Ranking variants of a minibinder against the RNA-binding protein KhpA

Target, KhpA: MSALKDIVELTAKELVDNKDKVRVTEIEGEKTVVIELRVDPAELGKVIGKQGRIARALRTILTAIGRKIGKRVVLEILE

Starting binder, 86 residues: SEEEALEAAELRRAKELEKKFDEVVTTPEEMVLFVAFLTEFAKSSRVGMLALKLIFRRLKADEDVREAFEAIGGDVDAVMRLVDAN

Predicted complex (target, then binder):
Amino acid sequence: MSALKDIVELTAKELVDNKDKVRVTEIEGEKTVVIELRVDPAELGKVIGKQGRIARALRTILTAIGRKIGKRVVLEILE
Amino acid sequence: SEEEALEAAELRRAKELEKKFDEVVTTPEEMVLFVAFLTEFAKSSRVGMLALKLIFRRLKADEDVREAFEAIGGDVDAVMRLVDAN
Repeated sequence: MSALKDIVELTAKELVDNKDKVRVTEIEGEKTVVIELRVDPAELGKVIGKQGRIARALRTILTAIGRKIGKRVVLEILE
Repeated sequence: SEEEALEAAELRRAKELEKKFDEVVTTPEEMVLFVAFLTEFAKSSRVGMLALKLIFRRLKADEDVREAFEAIGGDVDAVMRLVDAN
């Protein structure tokens, strides 16, 4: 299932200027799905948002979606 | 005009985002979380604002969806104020 990956990728591309450096990787285990998001390090703040509000809101909905598939979804925003 | 073409492209991307979320957002609780996310996203992205407007139109048009949203603590008026300010 790549809907989680697609959501993260589409969101990040609309927040940053350098869309070509957006990379999203999905690592699916038996109980956990890790979504790794990489962006241009200079634009990390744009994905996190003021006071971390964008990242927190995105993590919250991904976690809720994960419950339906029986998995803990972890979003890692990497440099 | 060039402005109209740019706006159409942004709207297309907003609809794509909405479509992707529709694949996974199926409960009122998830809709509340999705709207909360769009509210933050809209502050930093024109595509985010357009997506929020699309969702807001659905909340207005479908009373069952709106009532479910409000029943779990969603605030339609807060969304309206944000949309109206932008």

The site lies across helices of KhpA. Its largely hydrophobic center includes Ile7, Leu10, Leu15, Leu58, Ile61 and Ile65, bordered by acidic Asp6 and Glu14 and basic Arg53 and Lys68. The binder covers it mainly with its first two helices. Every structure and binding outcome here is a computed prediction, with no experimental measurement behind it. Each mutant is made from the running best, initially the starting binder, and compared with it.

The mutant containing E23Q and E40R is predicted to bind far more loosely. Binder position 23 only grazes target Ala3, before and after. Glu40, in the binder's second helix, lies against target Arg53 and Ile54, whereas arginine loses Ile54 and brings a positive charge close to Arg53. Repulsion is a likely cause, although the replacements are not tested separately.

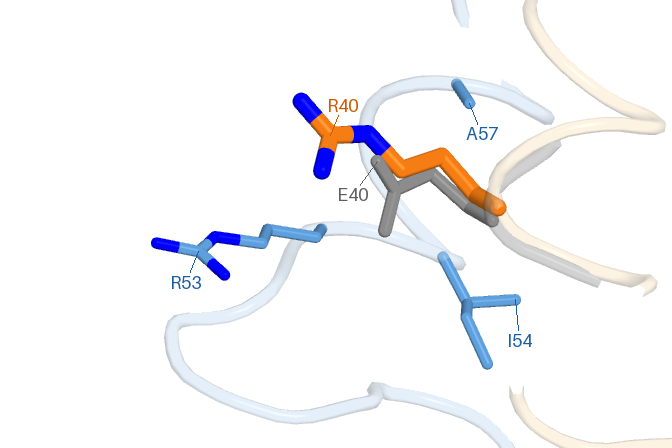
E40R near target Arg53, Ile54 and Ala57, with the old side chain gray, the new one orange and target residues blue. Here and below, any dashes link polar atoms that lie close in one sampled model; the discussion ignores those that don't recur across predictions.

Per the model, L17D with E30Q probably lowers affinity sharply, and the mutant cannot be placed reliably on the target. In the running best, Leu17 brushes target Leu10 and Thr11, while Glu30 forms a salt bridge with target Lys68. Putting a charge beside the hydrophobic center and removing one from an ion pair could both be costly.

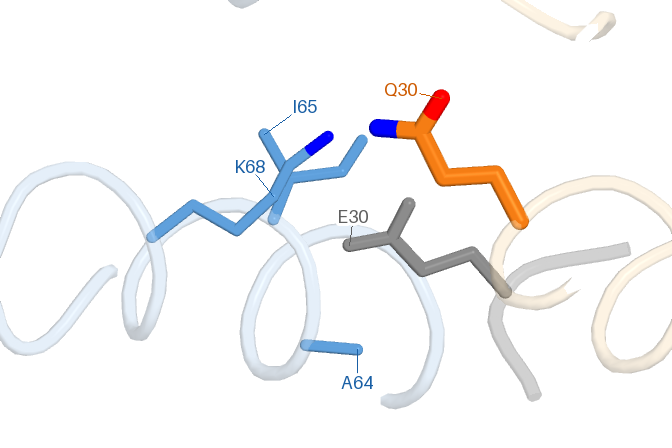
E30Q, overlaid on the earlier design's pose, with target Ala64, Ile65 and Lys68.

Built from the running best, the R13S and V47I mutant is computed to be the weaker binder. Both positions face target Glu14. Isoleucine preserves the contact made by valine, but serine is short and neutral, and the salt bridge from binder Arg13 disappears. That loss seems the likelier explanation.

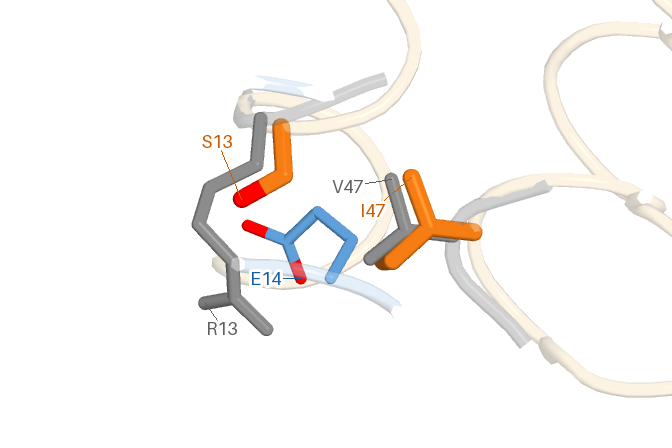
R13S and V47I beside target Glu14.

The K20G and A36G mutant looks like a worse binder in the model. Binder Lys20 gives up its salt bridge to target Asp6 and its contact with Leu10, while position 36 loses a light touch on target Ala57. Binder Glu40 also slips off target Ile54. Since glycine favors a flexible backbone, weakening both interface helices may matter more than any one lost contact.

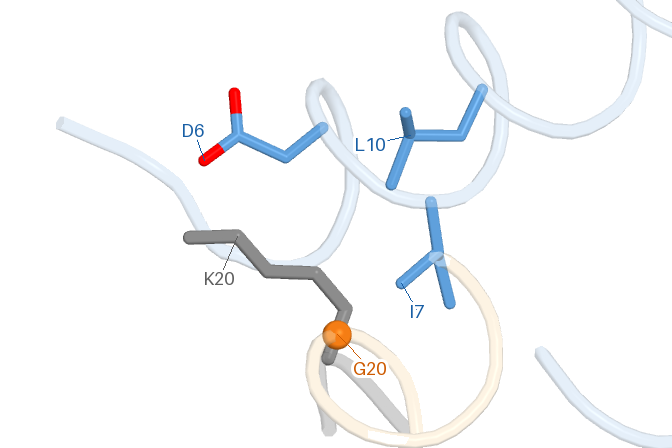
K20G with target Asp6, Ile7 and Leu10.

The sequence containing E16I and F34M is predicted to bind more tightly and becomes the running best. Binder Ile16 touches target Leu10 less than glutamate does, and position 34 only skims target Ile61 with either side chain. Nearby, binder Leu17 and Lys20 settle against target Ile7, and binder Glu23 against target Ala3, while Lys20 leaves target Leu10 and binder Phe21 leaves Ile61. The benefit may come from this reseating of the first helix.

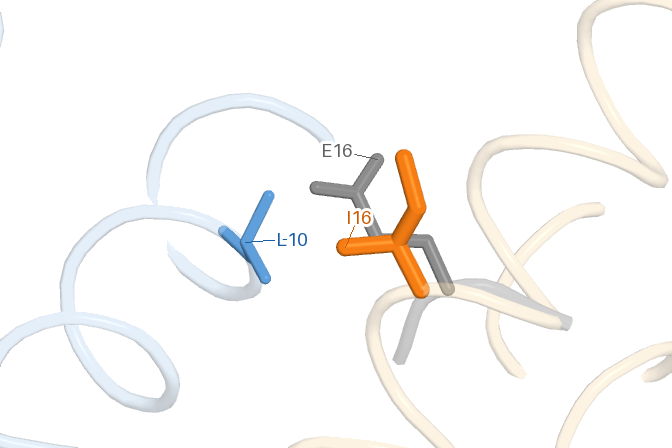
E16I beside target Leu10.

According to the model, I16E with I55V probably leaves affinity about the same, so the running best stays. The restored Glu16 rests on target Leu10 again, and binder position 55 has no lasting contact with KhpA. This hints that the preceding gain owes more to Met34 than to Ile16, though I55V clouds the comparison.

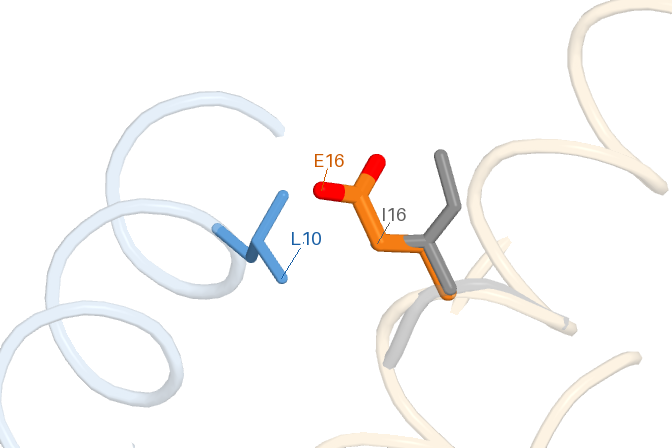
I16E beside target Leu10.

The E29I, L33G and E40F mutant is predicted to be a much weaker binder. Position 29 is off the interface, but binder Leu33 covers target Thr60 and Ile61, and glycine leaves only a trace of that contact. Phe40 still meets target Arg53, without a complementary charge or the contact with Ile54. The binder's first helix also loses contact at target Ala3, Leu4 and Ile7. Lost packing and lost charge attraction plausibly add up.

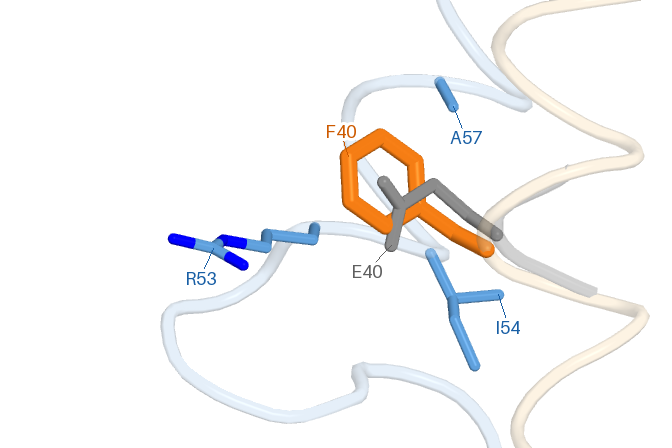
E40F with target Arg53, Ile54 and Ala57.

In the model, the R13K and V47W mutant looks far worse than the running best. Lysine keeps the salt bridge to target Glu14 and tryptophan still lies against that residue, although binder Val24 loses target Leu4. These contacts hardly explain so large a drop. Tryptophan may simply be too bulky for this spot on the binder's third helix.

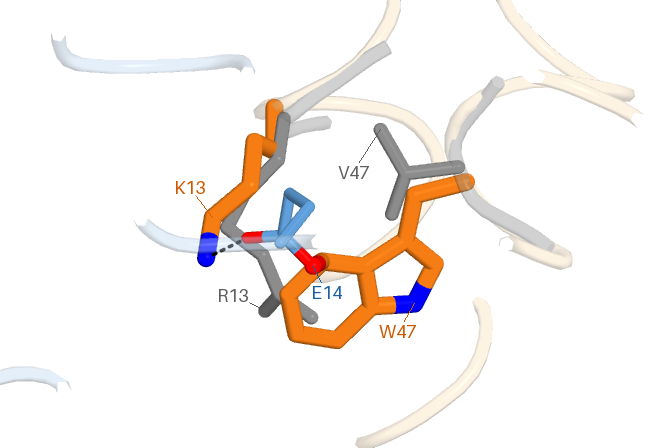
V47W and R13K around target Glu14.

With L17I, T26D and M34F, the binder is expected to hold the target more loosely. Binder Leu17 sits against target Ile7 and Leu10, whereas isoleucine, which branches closer to the backbone, only grazes Leu10 and Glu14. Binder loop position 26 trades a hydrogen bond to target Lys68 for a salt bridge, and Phe34, like methionine, skims target Ile61. A poorer fit at 17 or the removal of Met34 may outweigh the new ion pair.

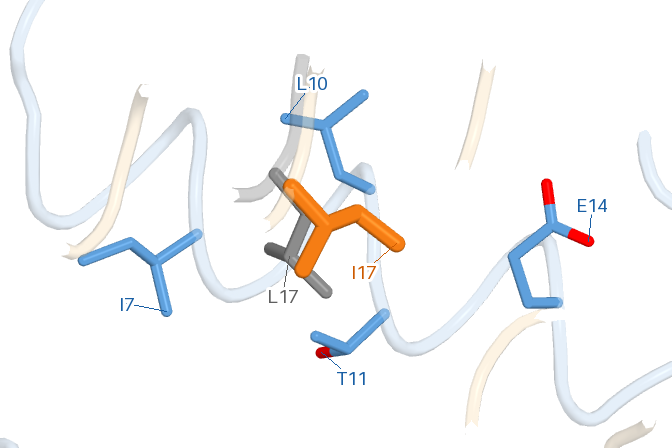
L17I with target Ile7, Leu10, Thr11 and Glu14.

The model indicates that E29A with F41Q probably lowers affinity greatly, and it finds no dependable bound arrangement. Binder Glu29 has no stable target contact to lose, but Phe41 spreads its ring over target Thr11, Glu14 and Leu15. Polar glutamine is presumably a poor substitute for that broad nonpolar surface.

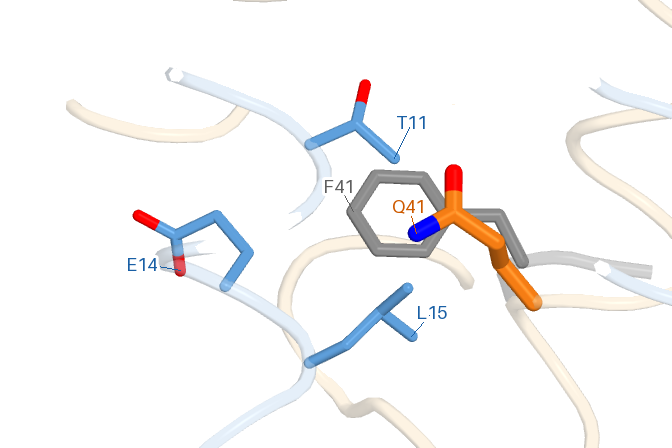
F41Q with target Thr11, Glu14 and Leu15.

Made from the running best, the L17V, F21V and E30Q mutant is by far the weaker binder in the prediction. Both valines are smaller than the residues they replace: Val17 no longer holds target Ile7 and Leu10, and Val21 scarcely reaches Ile7. Gln30 lies against target Ile65 and gives up the salt bridge to Lys68, which also loses its hydrogen bond to the backbone of binder Val24. Both the center and the edge appear to suffer.

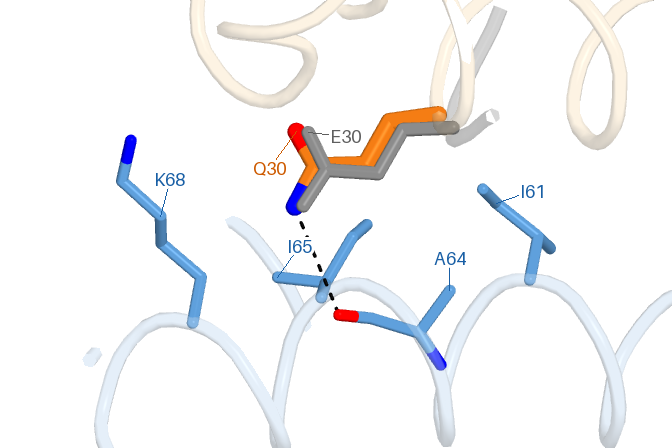
E30Q with target Ile61, Ala64, Ile65 and Lys68.

The K20D and E29D mutant looks neither better nor worse in the model and is not kept. Binder Asp20 still touches target Asp6 and Ile7, but a salt bridge has become a pairing of like charges. Position 29 stays off the interface. Either that bridge is worth little, as is common for exposed ion pairs, or new contacts from binder Ile16 and Val25 to target Leu10 and Ile65, respectively, compensate.

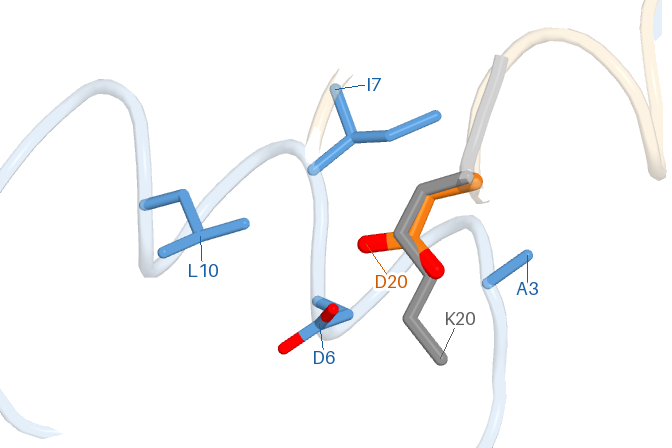
K20D with target Ala3, Asp6, Ile7 and Leu10.

The sequence containing L17W and K20Y is predicted to bind much more loosely. Binder Trp17 adds target Thr11 to leucine's contacts, and Tyr20 exchanges the bridge to target Asp6 for a hydrogen bond to the backbone of Ala3. Meanwhile, binder Glu23 and Val24 lose target Ala3 and Leu4. The large rings may gain their own contacts by displacing the end of the helix.

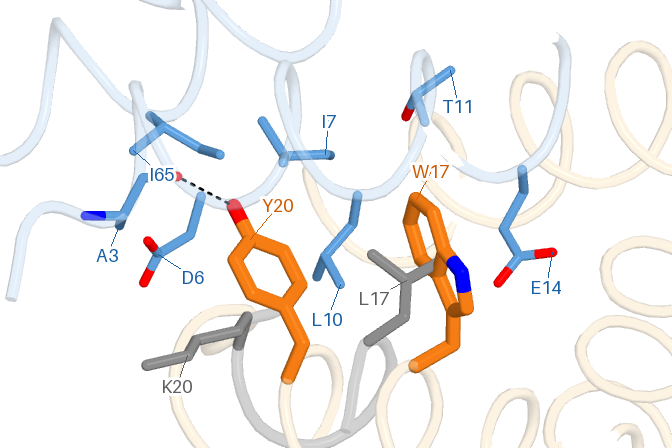
K20Y and L17W with target residues including Ala3, Asp6, Ile7, Leu10 and Thr11.

Per the model, E30Y with L33E probably cuts affinity steeply. Binder Tyr30 hydrogen bonds to the backbone of target Lys68 but cannot pair with its charge. Glu33 gains a salt bridge to target Arg67, yet puts a carboxylate against Thr60 and Ile61 in place of leucine. Stripping water from that charge may cost more than the bridge returns, and several first-helix contacts vanish too.

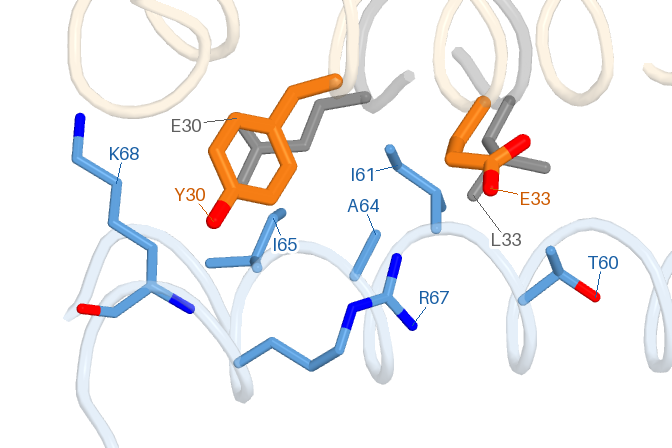
E30Y and L33E with target Thr60, Ile61, Ala64, Ile65, Arg67 and Lys68.

The I16E, K20A and V79T mutant is computed to be neither stronger nor weaker, leaving the running best in place. Binder Glu16 regains target Leu10, Ala20 only brushes target Ala3, Asp6 and Ile7, and position 79 is outside the interface. Again the salt bridge from binder Lys20 seems dispensable. Alanine favors helices, which fits the idea that the earlier glycines act through the backbone.

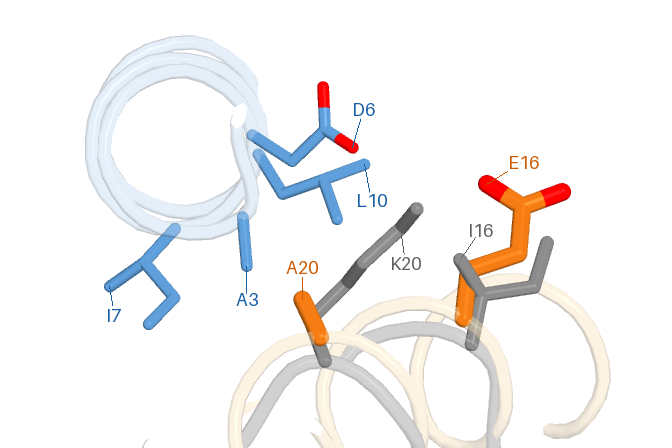
K20A and I16E with target Ala3, Asp6, Ile7 and Leu10.

The E10K, I16E and M80Q mutant looks like a better binder in the model, and all three replacements are carried forward. Binder Glu16 lies more fully against target Leu10, while binder positions 10 and 80 make no persistent target contact. Because I16E also appears in two neutral mutants, the contacts do not explain the gain. An effect on the binder's fold or overall charge is possible.

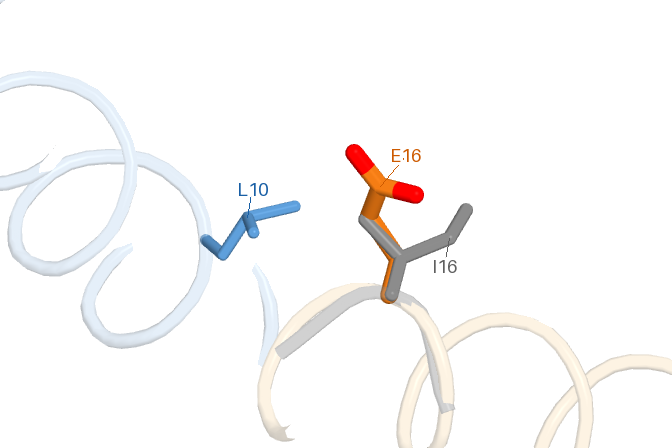
I16E next to target Leu10.

The mutant containing L17R, E23A and L33F is predicted to bind far more loosely, with no trustworthy placement on KhpA. Arginine puts a charge where binder Leu17 meets target Ile7 and Leu10. Alanine shortens the side chain touching target Ala3, and phenylalanine adds bulk opposite target Thr60 and Ile61. The charge is a natural suspect, as with L17D, but any of the three could contribute.

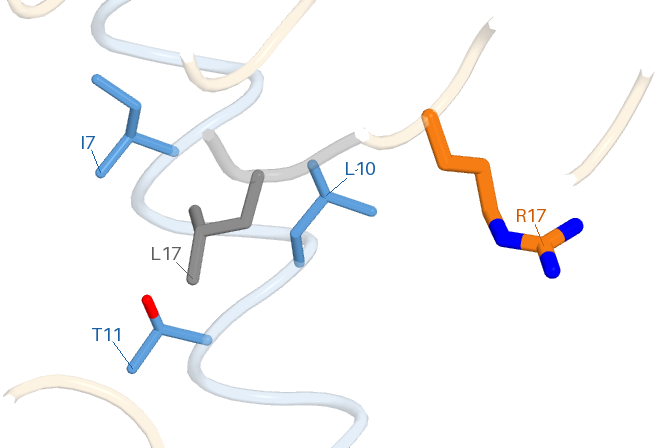
L17R, overlaid on the earlier design's pose, with target Ile7, Leu10 and Thr11.

By the model's estimate, K19A with V32A probably boosts affinity, and this mutant becomes the running best. Neither binder position holds a target contact before or after, so the interface offers no direct explanation. Both lie in the main binding helices, which alanine may stabilize.

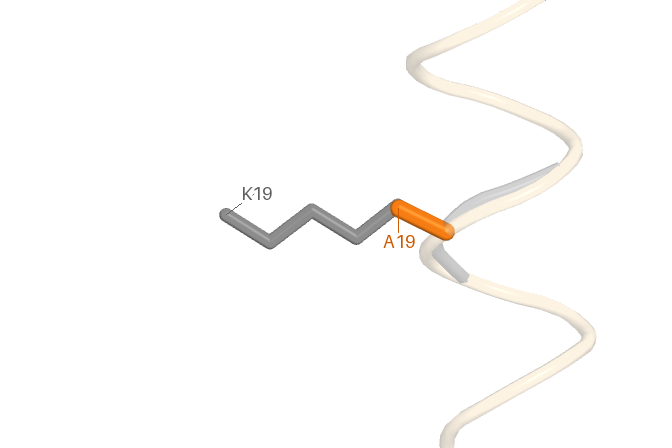
K19A, with no target residue near enough to be drawn.

Built on that design, the R13M, E23R and V25L mutant is predicted to be the weaker binder. Met13 rests on target Leu10 in place of the salt bridge to Glu14, and Arg23 leaves target Ala3. In the binder's loop, Leu25 gains fuller contact with target Ile61 and Ile65, but neighboring Val24 loses its backbone hydrogen bond to target Lys68. Binder Leu17 and Lys20 also come off target Ile7. The added packing apparently cannot repay these losses.

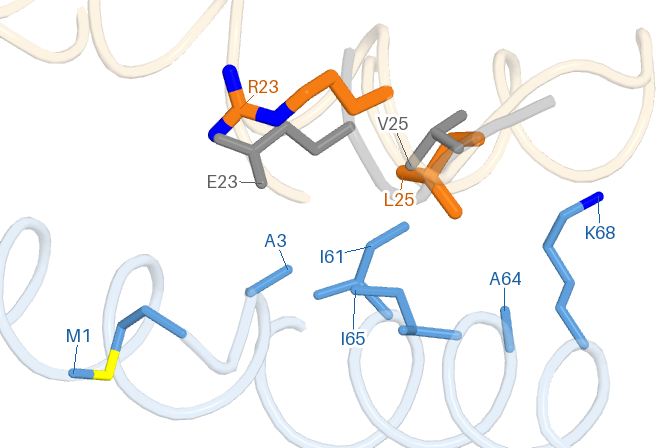
V25L and E23R with target Met1, Ala3, Ile61, Ala64, Ile65 and Lys68.

The overall best is the mutant that introduces K19A and V32A. It differs from the start by E10K, K19A, V32A, F34M and M80Q, with position 16 back at glutamate, and is predicted to bind far better than the starting binder.

Its sequence: SEEEALEAAKLRRAKELEAKFDEVVTTPEEMALMVAFLTEFAKSSRVGMLALKLIFRRLKADEDVREAFEAIGGDVDAVQRLVDAN

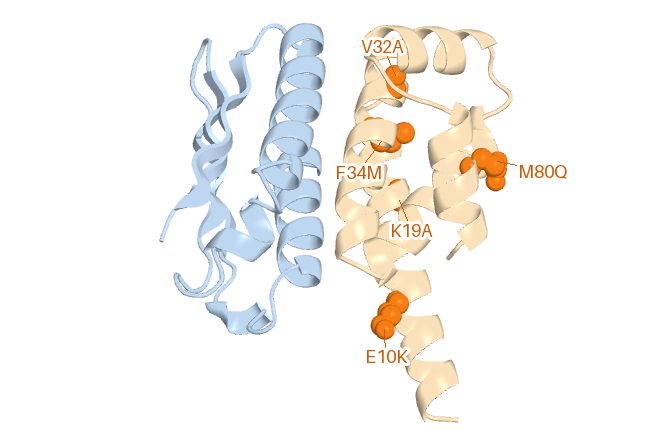
The final complex, with the target pale blue, the binder pale orange and side chains that differ from the start as orange spheres.

The predictions favor a binder that covers the center of the KhpA site with well-fitted hydrophobic side chains: Leu17 and Phe21 at target Ile7, Leu33 at target Thr60 and Ile61, and Phe41 at target Thr11, Glu14 and Leu15. Binder Phe37, never varied, covers target Thr11, Ala57 and Leu58. At the edges they favor complementary charges, with binder Arg13 opposite Glu14, Glu30 opposite Lys68 and Glu40 near Arg53. Binder positions 16 and 20 are more permissive, and the gains come in mutants that leave the central residues alone and change peripheral or noncontacting ones.

Since replacements always come in groups, each preference is an inference. Taken together, the predictions argue against charges at binder positions 17 and 33, a positive charge at 40, shrinking the central hydrophobic residues, large rings at 17, 20 or 47, and glycine within the binding helices.